Q: The target is uracil phosphoribosyltransferase from Flavobacteriia, an enzyme of uracil salvage. Its site spans helices, strands and loops, with nonpolar side chains lying among charged ones. The binder is a helical minibinder of 68 residues.

Target: MQIHHVSTSNSILNHFLNQIRSVDAQKDRMRFRRNLERIGEIMAYEISKTLDFDHCEVTTPLGIKSSYLISNEVVLCSILRAGLPLHLGFLNYFDEAENGFVAAFRKHVGDGFEIEVGYEAIPDLAHKTLLLLDPMLATGQSIVAVLNQLKLMGTPDEIHIAVVIAAPEGIAYLESVLPSHVHLWIASIDDKLNDKKYIIPGLGDAGDLAYGSKL

Starting binder: RSRYSRYGSRDYWRWRLKQEIEAAEAQIKALENFLKNSDDDDDDDVKEDFKEQLEEAKEMLEDAKEAL

The predicted pose of the binder on its target:
């Protein structure tokens, strides 16, 4: 597995990450959703640099510019918790991409847990470039379960997993079970998981923060 | 879809709205499927979160369709 830590250098990304973490700033649900979208845009840009490009020519009023366009056929697939904001950040840049969403959730079975995957409207993945989006990488079990189910939709040529906040335990798990050619993109690496498998220091529940509790 | 059609200003924004509609429809479908297949053993907080996301996605879908 190839690991890319996007925030290894200081940048404006720090501001958006800080704003989704801050107990004061995160209270504004619109701002929280907008910051997730901005983080998604930044991560999409960084991922795009590693993709395949074909030559093209662009006609301007003053001449012709030689340039390059992404040749990959991109599929954006989000694992549901934070919903649409992170997905839209990627879609703003990969604006030809097909879209999919997958529900993955813990189900108590005996003394442990199983990950149950529900999915619908997931496009064919054969020979495409899959961008699998999940705001939070805690244990990594949901990502692995989703990838195993997505094999039924065809084999993608490339797999990029994009997460905003990750625990080291989840990164180590994915590295131990996923193929060496899979890419993992991480905006920020946190300290650990707690006993309840929450990311520490984390940010809380991305779904609640994005949409809030209705009374 | 032809890449050239999206470089016209009106054609681009109509195409952009259609992409947002498709994403919202995919999200709604996934959320409805989860809620349909969930049982009493599933976390009530997760179910409530997904119900709230479903309501918001439906509102966004209606707004995008009206703009189209």
């Amino acid at each position: 597995m190839q690991i890319h830590h996007v925030s290894t250098s200081n940048s404006i990304l720090n501001h958006f990450l800080n704003q989704i973490r801050s107990v004061d700033a995160q209270k504004d649900r619109m701002r929280f959703r907008r910051n997730l979208e901005r983080i998604g845009e930044i991560m999409a840009y960084e991922i795009s640099k590693t993709l395949d490009f074909d030559h093209c020519e662009v006609t301007t009023p003053l001449g012709i510019k030689s340039s390059y366009l992404i040749s990959n056929e991109v599929v954006l697939c989000s694992i549901l918790r934070a919903g649409l904001p992170l997905h839209l950040g990627f879609l703003n840049y990969f604006d030809e991409a097909e879209n999919g969403f997958v529900a993955a959730f813990r189900k108590h079975v005996g003394d442990g847990f199983e990950i149950e995957v529900g999915y619908e409207a997931i496009p064919d993945l054969a020979h495409k470039t899959l961008l699998l989006l999940d705001p939070m990488l805690a244990t990594g079990q949901s990502i692995v379960a989703v990838l195993n189910q997505l094999k039924l939709m065809g084999t993608p040529d490339e797999i990029h997993i994009a997460v905003v906040i990750a625990a080291p335990e989840g990164i180590a798990y994915l590295e131990s079970v996923l193929p060496s050619h899979v890419h993992l993109w991480i905006a920020s690496i946190d300290d650990k998981l707690n006993d309840k498998k929450y990311i520490i220091p984390g940010l809380g529940d991305a779904g609640d923060l994005a949409y809030g509790s209705k009374l | 879809r032809s890449r050239y059609s999206r470089y016209g200003s009106r054609d681009y924004w109509r195409w952009r709205l259609k992409q947002e509609i498709e994403a919202a429809e995919a999200q709604i479908k996934a959320l409805e499927n989860f809620l349909k297949n969930s049982d009493d053993d599933d976390d009530d907080d997760v179910k409530e979160d997904f119900k709230e996301q479903l309501e918001e996605a439906k509102e966004m879908l209606e707004d995008a369709k009206e703009a189209l």

How much is known about their binding?

A: All structures and outcomes here are computed rather than measured, so any effect on binding may be mistaken. Each candidate is compared with the parent, the best design so far.

Q: The first candidate has Q27K and K29L in the binder's second helix. Q27 rests on target F101, while K29 only grazes target E120 and A121. What happens?

A: It scores level with the parent, which stays. Its pose is too uncertain to assign contacts or draw a chemical lesson.

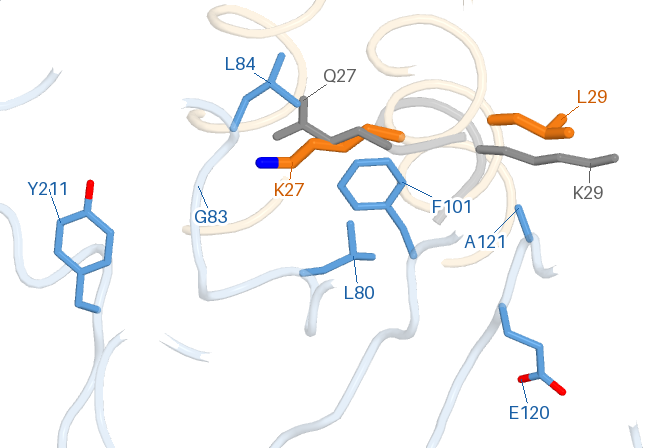
Q27K and K29L near target F101, E120 and A121, with old side chains gray, new ones orange and target residues blue. In every panel, a dashed line is a polar contact in that particular model; the text counts only contacts that most of the models share.

Q: What about E20R with Q27A, in the same helix? E20 hardly reaches target L88, and Q27 lies against target F101.

A: The pair makes a better predicted binder and becomes the parent. R20 forms a salt bridge with target E37, lies along L88 and hydrogen bonds to N92, while A27 still meets F101. Replacing an acid with a base near a target acid plausibly helps, though neither substitution is tried alone.

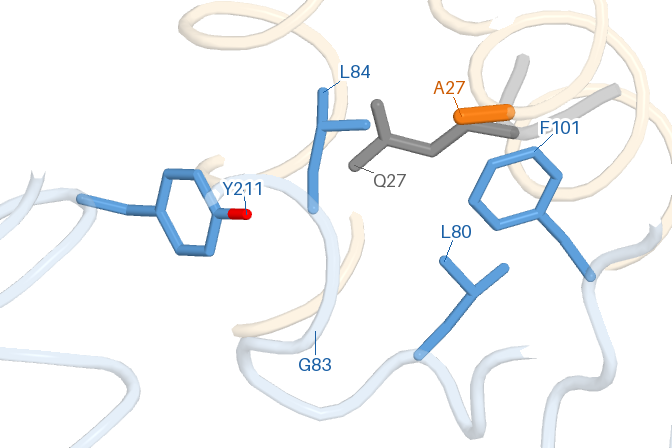
Q27A beside target F101, L80 and L84.

Q: In the third helix, E56 pairs with target R33 and leans on Y211. How does E56V fare?

A: It is predicted to be harmless, and the parent is kept. Valine touches R33 but gives up the salt bridge and the Y211 contact, suggesting that neither is essential.

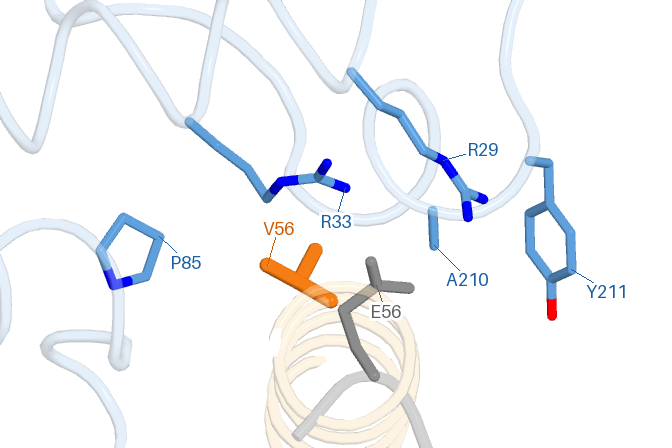
E56V with target R29, R33 and Y211.

Q: L31 in the second helix contacts target L80, and V46 in the third contacts target F105. What do L31I and V46D do?

A: They give a predicted gain and are carried forward. I31 only brushes L80, but D46 stays against F105, forms salt bridges with target R81 and R106, and hydrogen bonds to the R106 backbone. Binder loop residues D41 and D43 also gain backbone hydrogen bonds with target H108 and R106. An acid probably suits this basic patch, although the two effects cannot be separated.

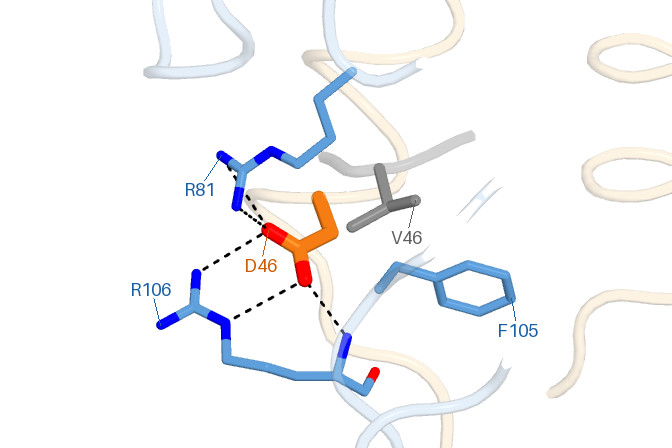
V46D among target R81, F105 and R106.

Q: Binder Y12, in the second helix, hydrogen bonds to target D95. And Y12K?

A: That scores below the parent and is dropped. Lysine finds no lasting partner, and binder R16 loses some contact with D95. An opposite charge nearby seems insufficient if the side chain cannot settle against it.

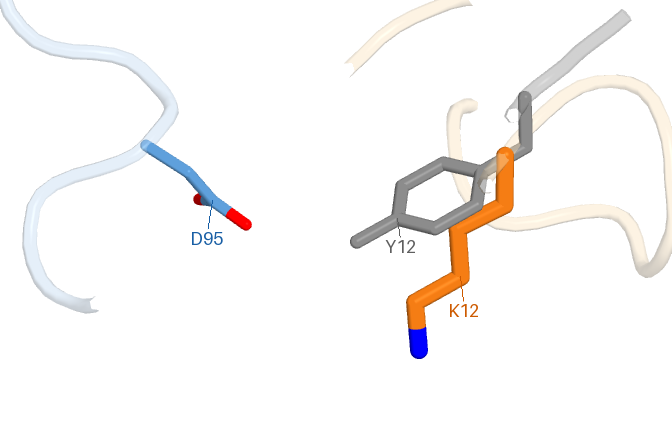
Y12K near target D95.

Q: Further along that helix, Q19 only skims target L91 and D95. What comes of Q19R?

A: This single substitution is predicted to be helpful, giving a new parent. R19 lies against L91 and hydrogen bonds to the backbone of target D95 and A97. Arginine's long stem and hydrogen-donating tip likely let it serve both the leucine and the loop's carbonyls.

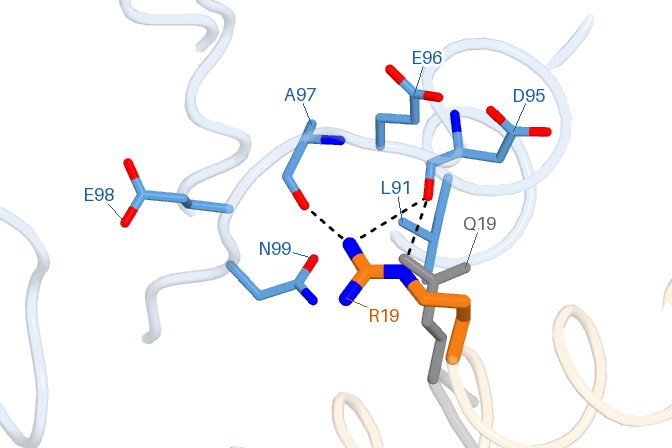
Q19R with target L91, D95 and A97.

Q: Next come A26L in the second helix and D45E in the third. A26 touches target F101, and D45 has faint contact with target R106.

A: There is no clear predicted gain or loss, so neither is retained. L26 covers target N99 as well as F101. E45 makes salt bridges with target R106 and K214 but sits near D205, whose like charge may offset them.

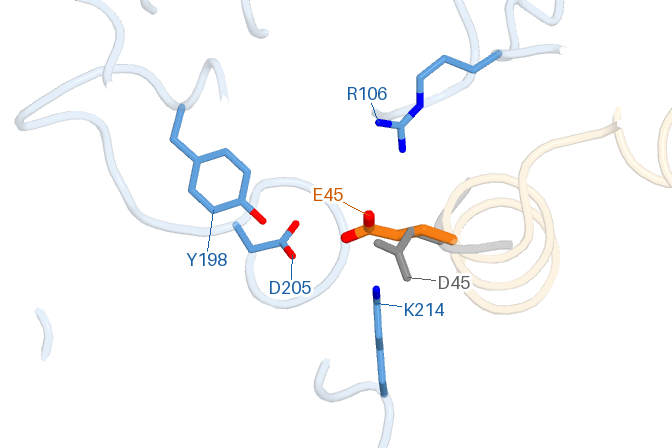
D45E with target R106, D205 and K214.

Q: Binder R16 pairs with target D95 and hydrogen bonds to the N92 backbone, while R19 holds target L91 and the D95 and A97 backbone. What follows from R16Y with R19E?

A: The result is a much poorer predicted binder, and it is discarded. Both new residues make only glancing contact. The likely cause is the loss of positive charge and hydrogen bond donors beside an acidic loop, where glutamate cannot donate to carbonyls. Each substitution's share is unknown.

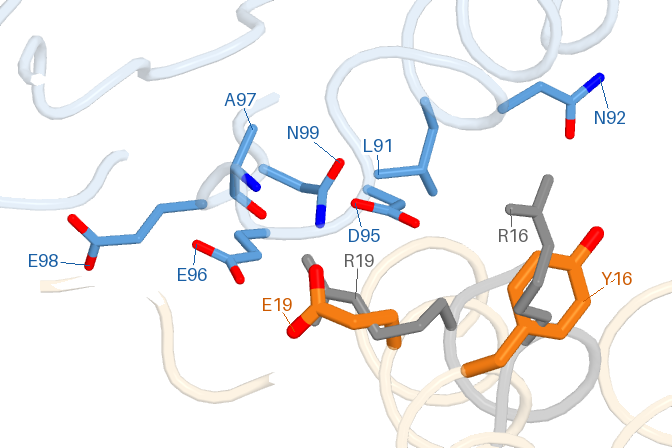
R19E and R16Y facing target L91, N92, D95 and A97.

Q: Consider R19H, A24V, A26S and D43L together. R19 has those same partners, A24 grazes target L84, and A26 meets target F101. In the loop, D43 makes a salt bridge with target R106 and hydrogen bonds with R106 and H108.

A: The set is predicted to be harmful, so the parent stands. H19 keeps only the bond to target A97, and L43 trades its polar network for contact with target F105. V24 reaches target L88, and S26 remains on F101. The losses at 19 and 43 are plausible causes, but neither is isolated.

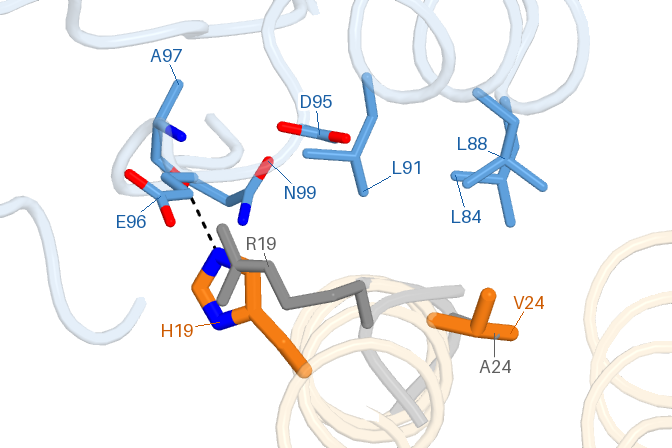
R19H and A24V with target L84, L88, L91, D95 and A97.

Q: Binder I31 now sits against target L80. Does I31Y change anything?

A: It scores about even with the parent and is not adopted. Tyrosine also contacts L80, so the position appears to tolerate a ring without profiting from it.

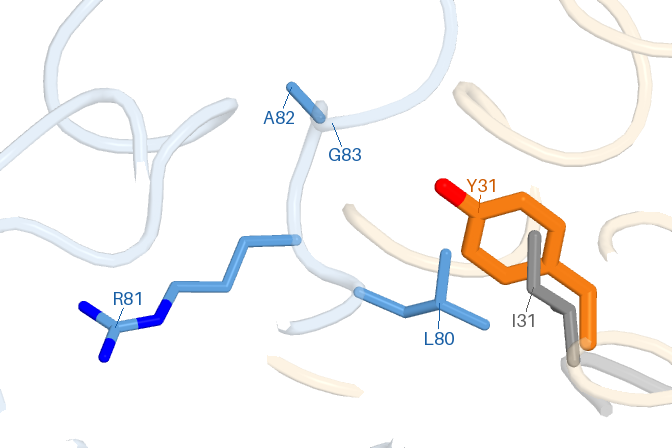
I31Y beside target L80 and R81.

Q: Another candidate combines R20Q, K29S, F34I and Q53L. R20 engages target E37, L88 and N92, and K29 pairs with target E120. F34 lies on target A103, F105 and G118, and Q53 on target R81 and A82.

A: That brings a large predicted loss, and nothing is kept. Q20 and S29 lose their salt bridges and scarcely meet the target. I34 keeps the same neighbours, and L53 contacts target L80 and R81. The missing charge pairs may explain it, though the smaller side chain at 34 could contribute.

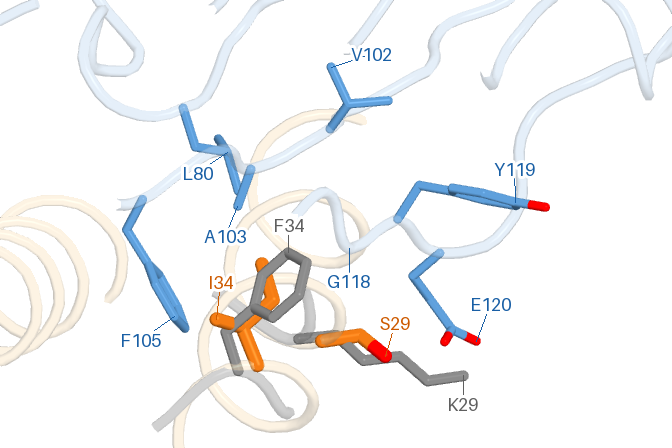
F34I and K29S with target A103, F105, G118 and E120.

Q: What of Y4W and D41S? Y4, in the first helix, has no regular partner. D41, in the loop, touches target K107 and shares a backbone hydrogen bond with H108.

A: Together they are predicted to be harmless, leaving the parent in place. W4 reaches target L69, while binder R3 loses its salt bridge with target E96. S41 preserves the old contacts, as might be expected when the hydrogen bond comes from the backbone.

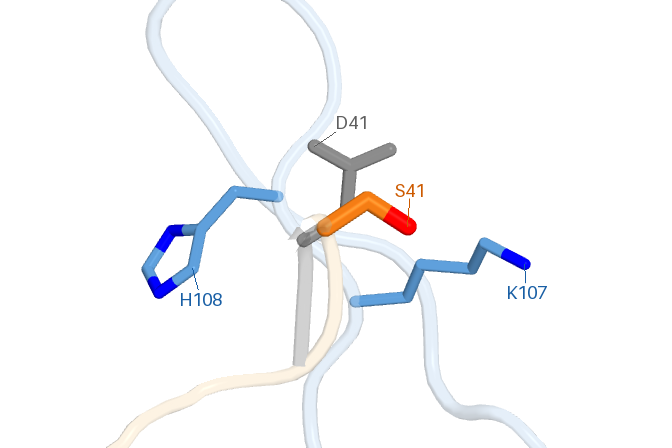
D41S next to target K107 and H108.

Q: Late in the third helix, D63 is just within reach of target R33. How does D63F compare?

A: It is neither a better nor a poorer predicted binder, and is set aside. The ring finds no stable contact, probably because it lies at the interface's edge.

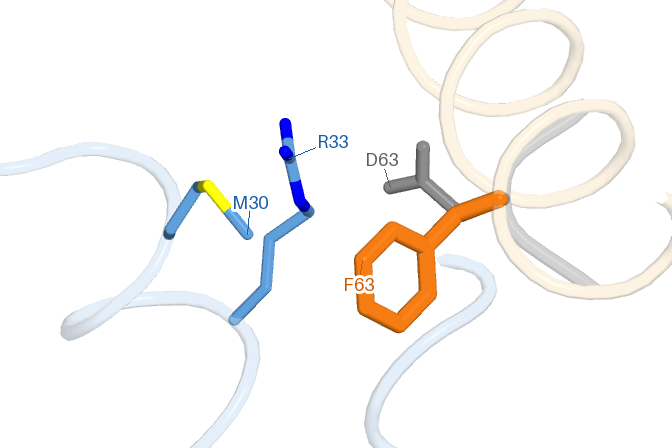
D63F near target M30 and R33.

Q: Binder N33 hydrogen bonds to target E120, and Q53 rests on target R81 and A82. What about N33E with Q53E?

A: The candidate scores much like the parent, which remains. E33 shifts to target Y119, while E53 hydrogen bonds to the backbone of target R81, A82 and G83. The contacts do not explain why these added bonds bring no advantage.

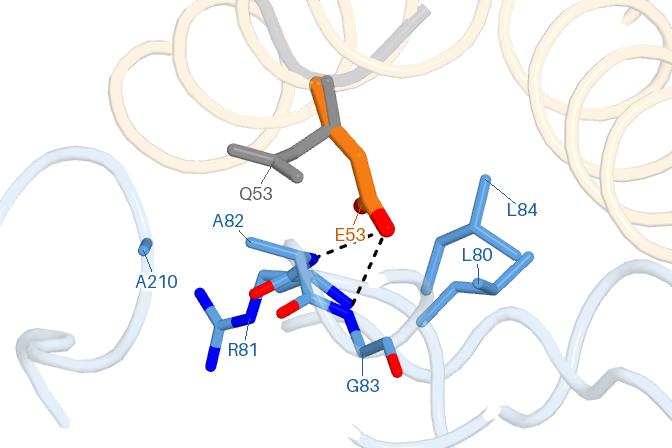
Q53E with target R81, A82 and G83.

Q: Now take A26L, A30V, D41S and D49E. A26 touches target F101, and A30 skims target L80, F101 and E120. D41 meets target K107 and H108, while D49, in the third helix, lies loosely by target R81 and D208.

A: This scores above the parent and replaces it. L26 spreads over target N99, F101 and A121, and V30 fits against L80, F101 and Y119. S41 hydrogen bonds to K107, and the longer E49 makes a salt bridge with R81. Binder N33, F34 and N37 also settle on Y119, though K29 and N33 let go of E120. Since A26L and D41S appeared in neutral candidates, fuller packing at 30 or better reach at 49 may matter most, but only the combination is tested.

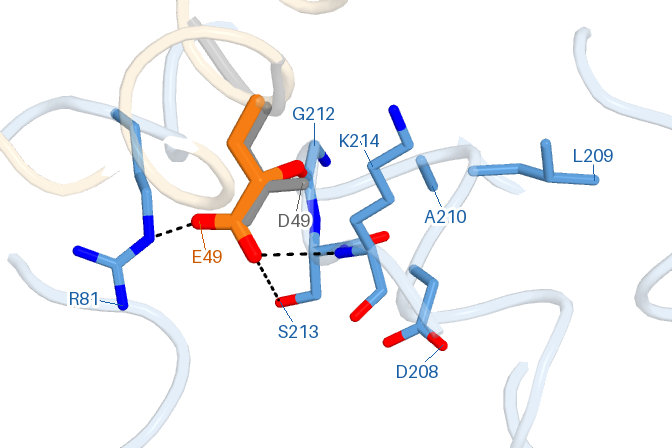
D49E with target R81, D208 and K214.

Q: And R20V, N33Y, D45E and E49W? R20 holds target E37, L88 and N92, and N33 touches target Y119. D45 grazes target R106 and K214, and E49 pairs with target R81.

A: They make a poorer predicted binder and are left behind. V20 keeps only L88, and W49 lies against target R81, A210 and Y211 with no charge to pair. Y33 stays on Y119, but binder F34 and N37 lose it. E45 again bridges to R106 and K214, which seemingly cannot make up for the salt bridges lost at 20 and 49.

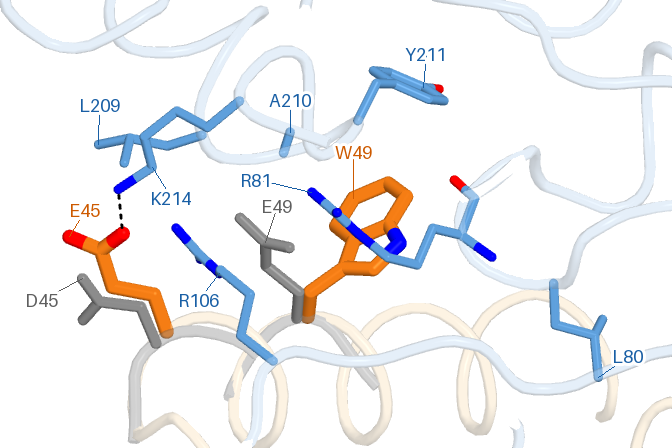
E49W and D45E with target R81, R106, Y211 and K214.

Q: Which design is best overall?

A: The one carrying E20R, Q27A, L31I, V46D, Q19R, A26L, A30V, D41S and D49E. It is a far better predicted binder than the start, with a confidently modelled interface.

Final binder: RSRYSRYGSRDYWRWRLKRRIEAAELAIKVIENFLKNSDDSDDDDDKEEFKEQLEEAKEMLEDAKEAL

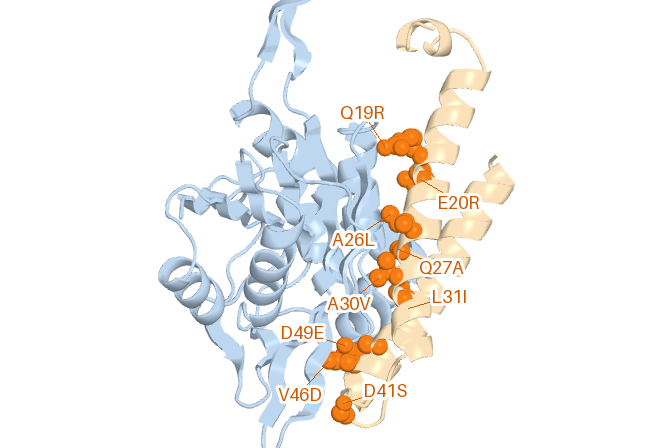
The final complex, with the target pale blue, the binder pale orange and side chains that differ from the start as orange spheres.

Q: What does this target want from a binder?

A: The predictions favor arginines at binder positions 16, 19 and 20, facing target E37, N92 and the loop around D95, with only 19 tested alone. They favor nonpolar side chains at 26, 30, 31, 34 and 50, covering target L80, F101, F105 and Y119, with alanine sufficient at 27. Acids at 43, 46 and 49 suit target R81 and R106, alongside backbone pairing between the binder's loop and the target's strand.

They argue against lysine at 12 and, from combined substitutions, against replacing those arginines or putting nonpolar residues at 43 and 49. Extra bulk at 4, 31 or 63 shows no predicted benefit.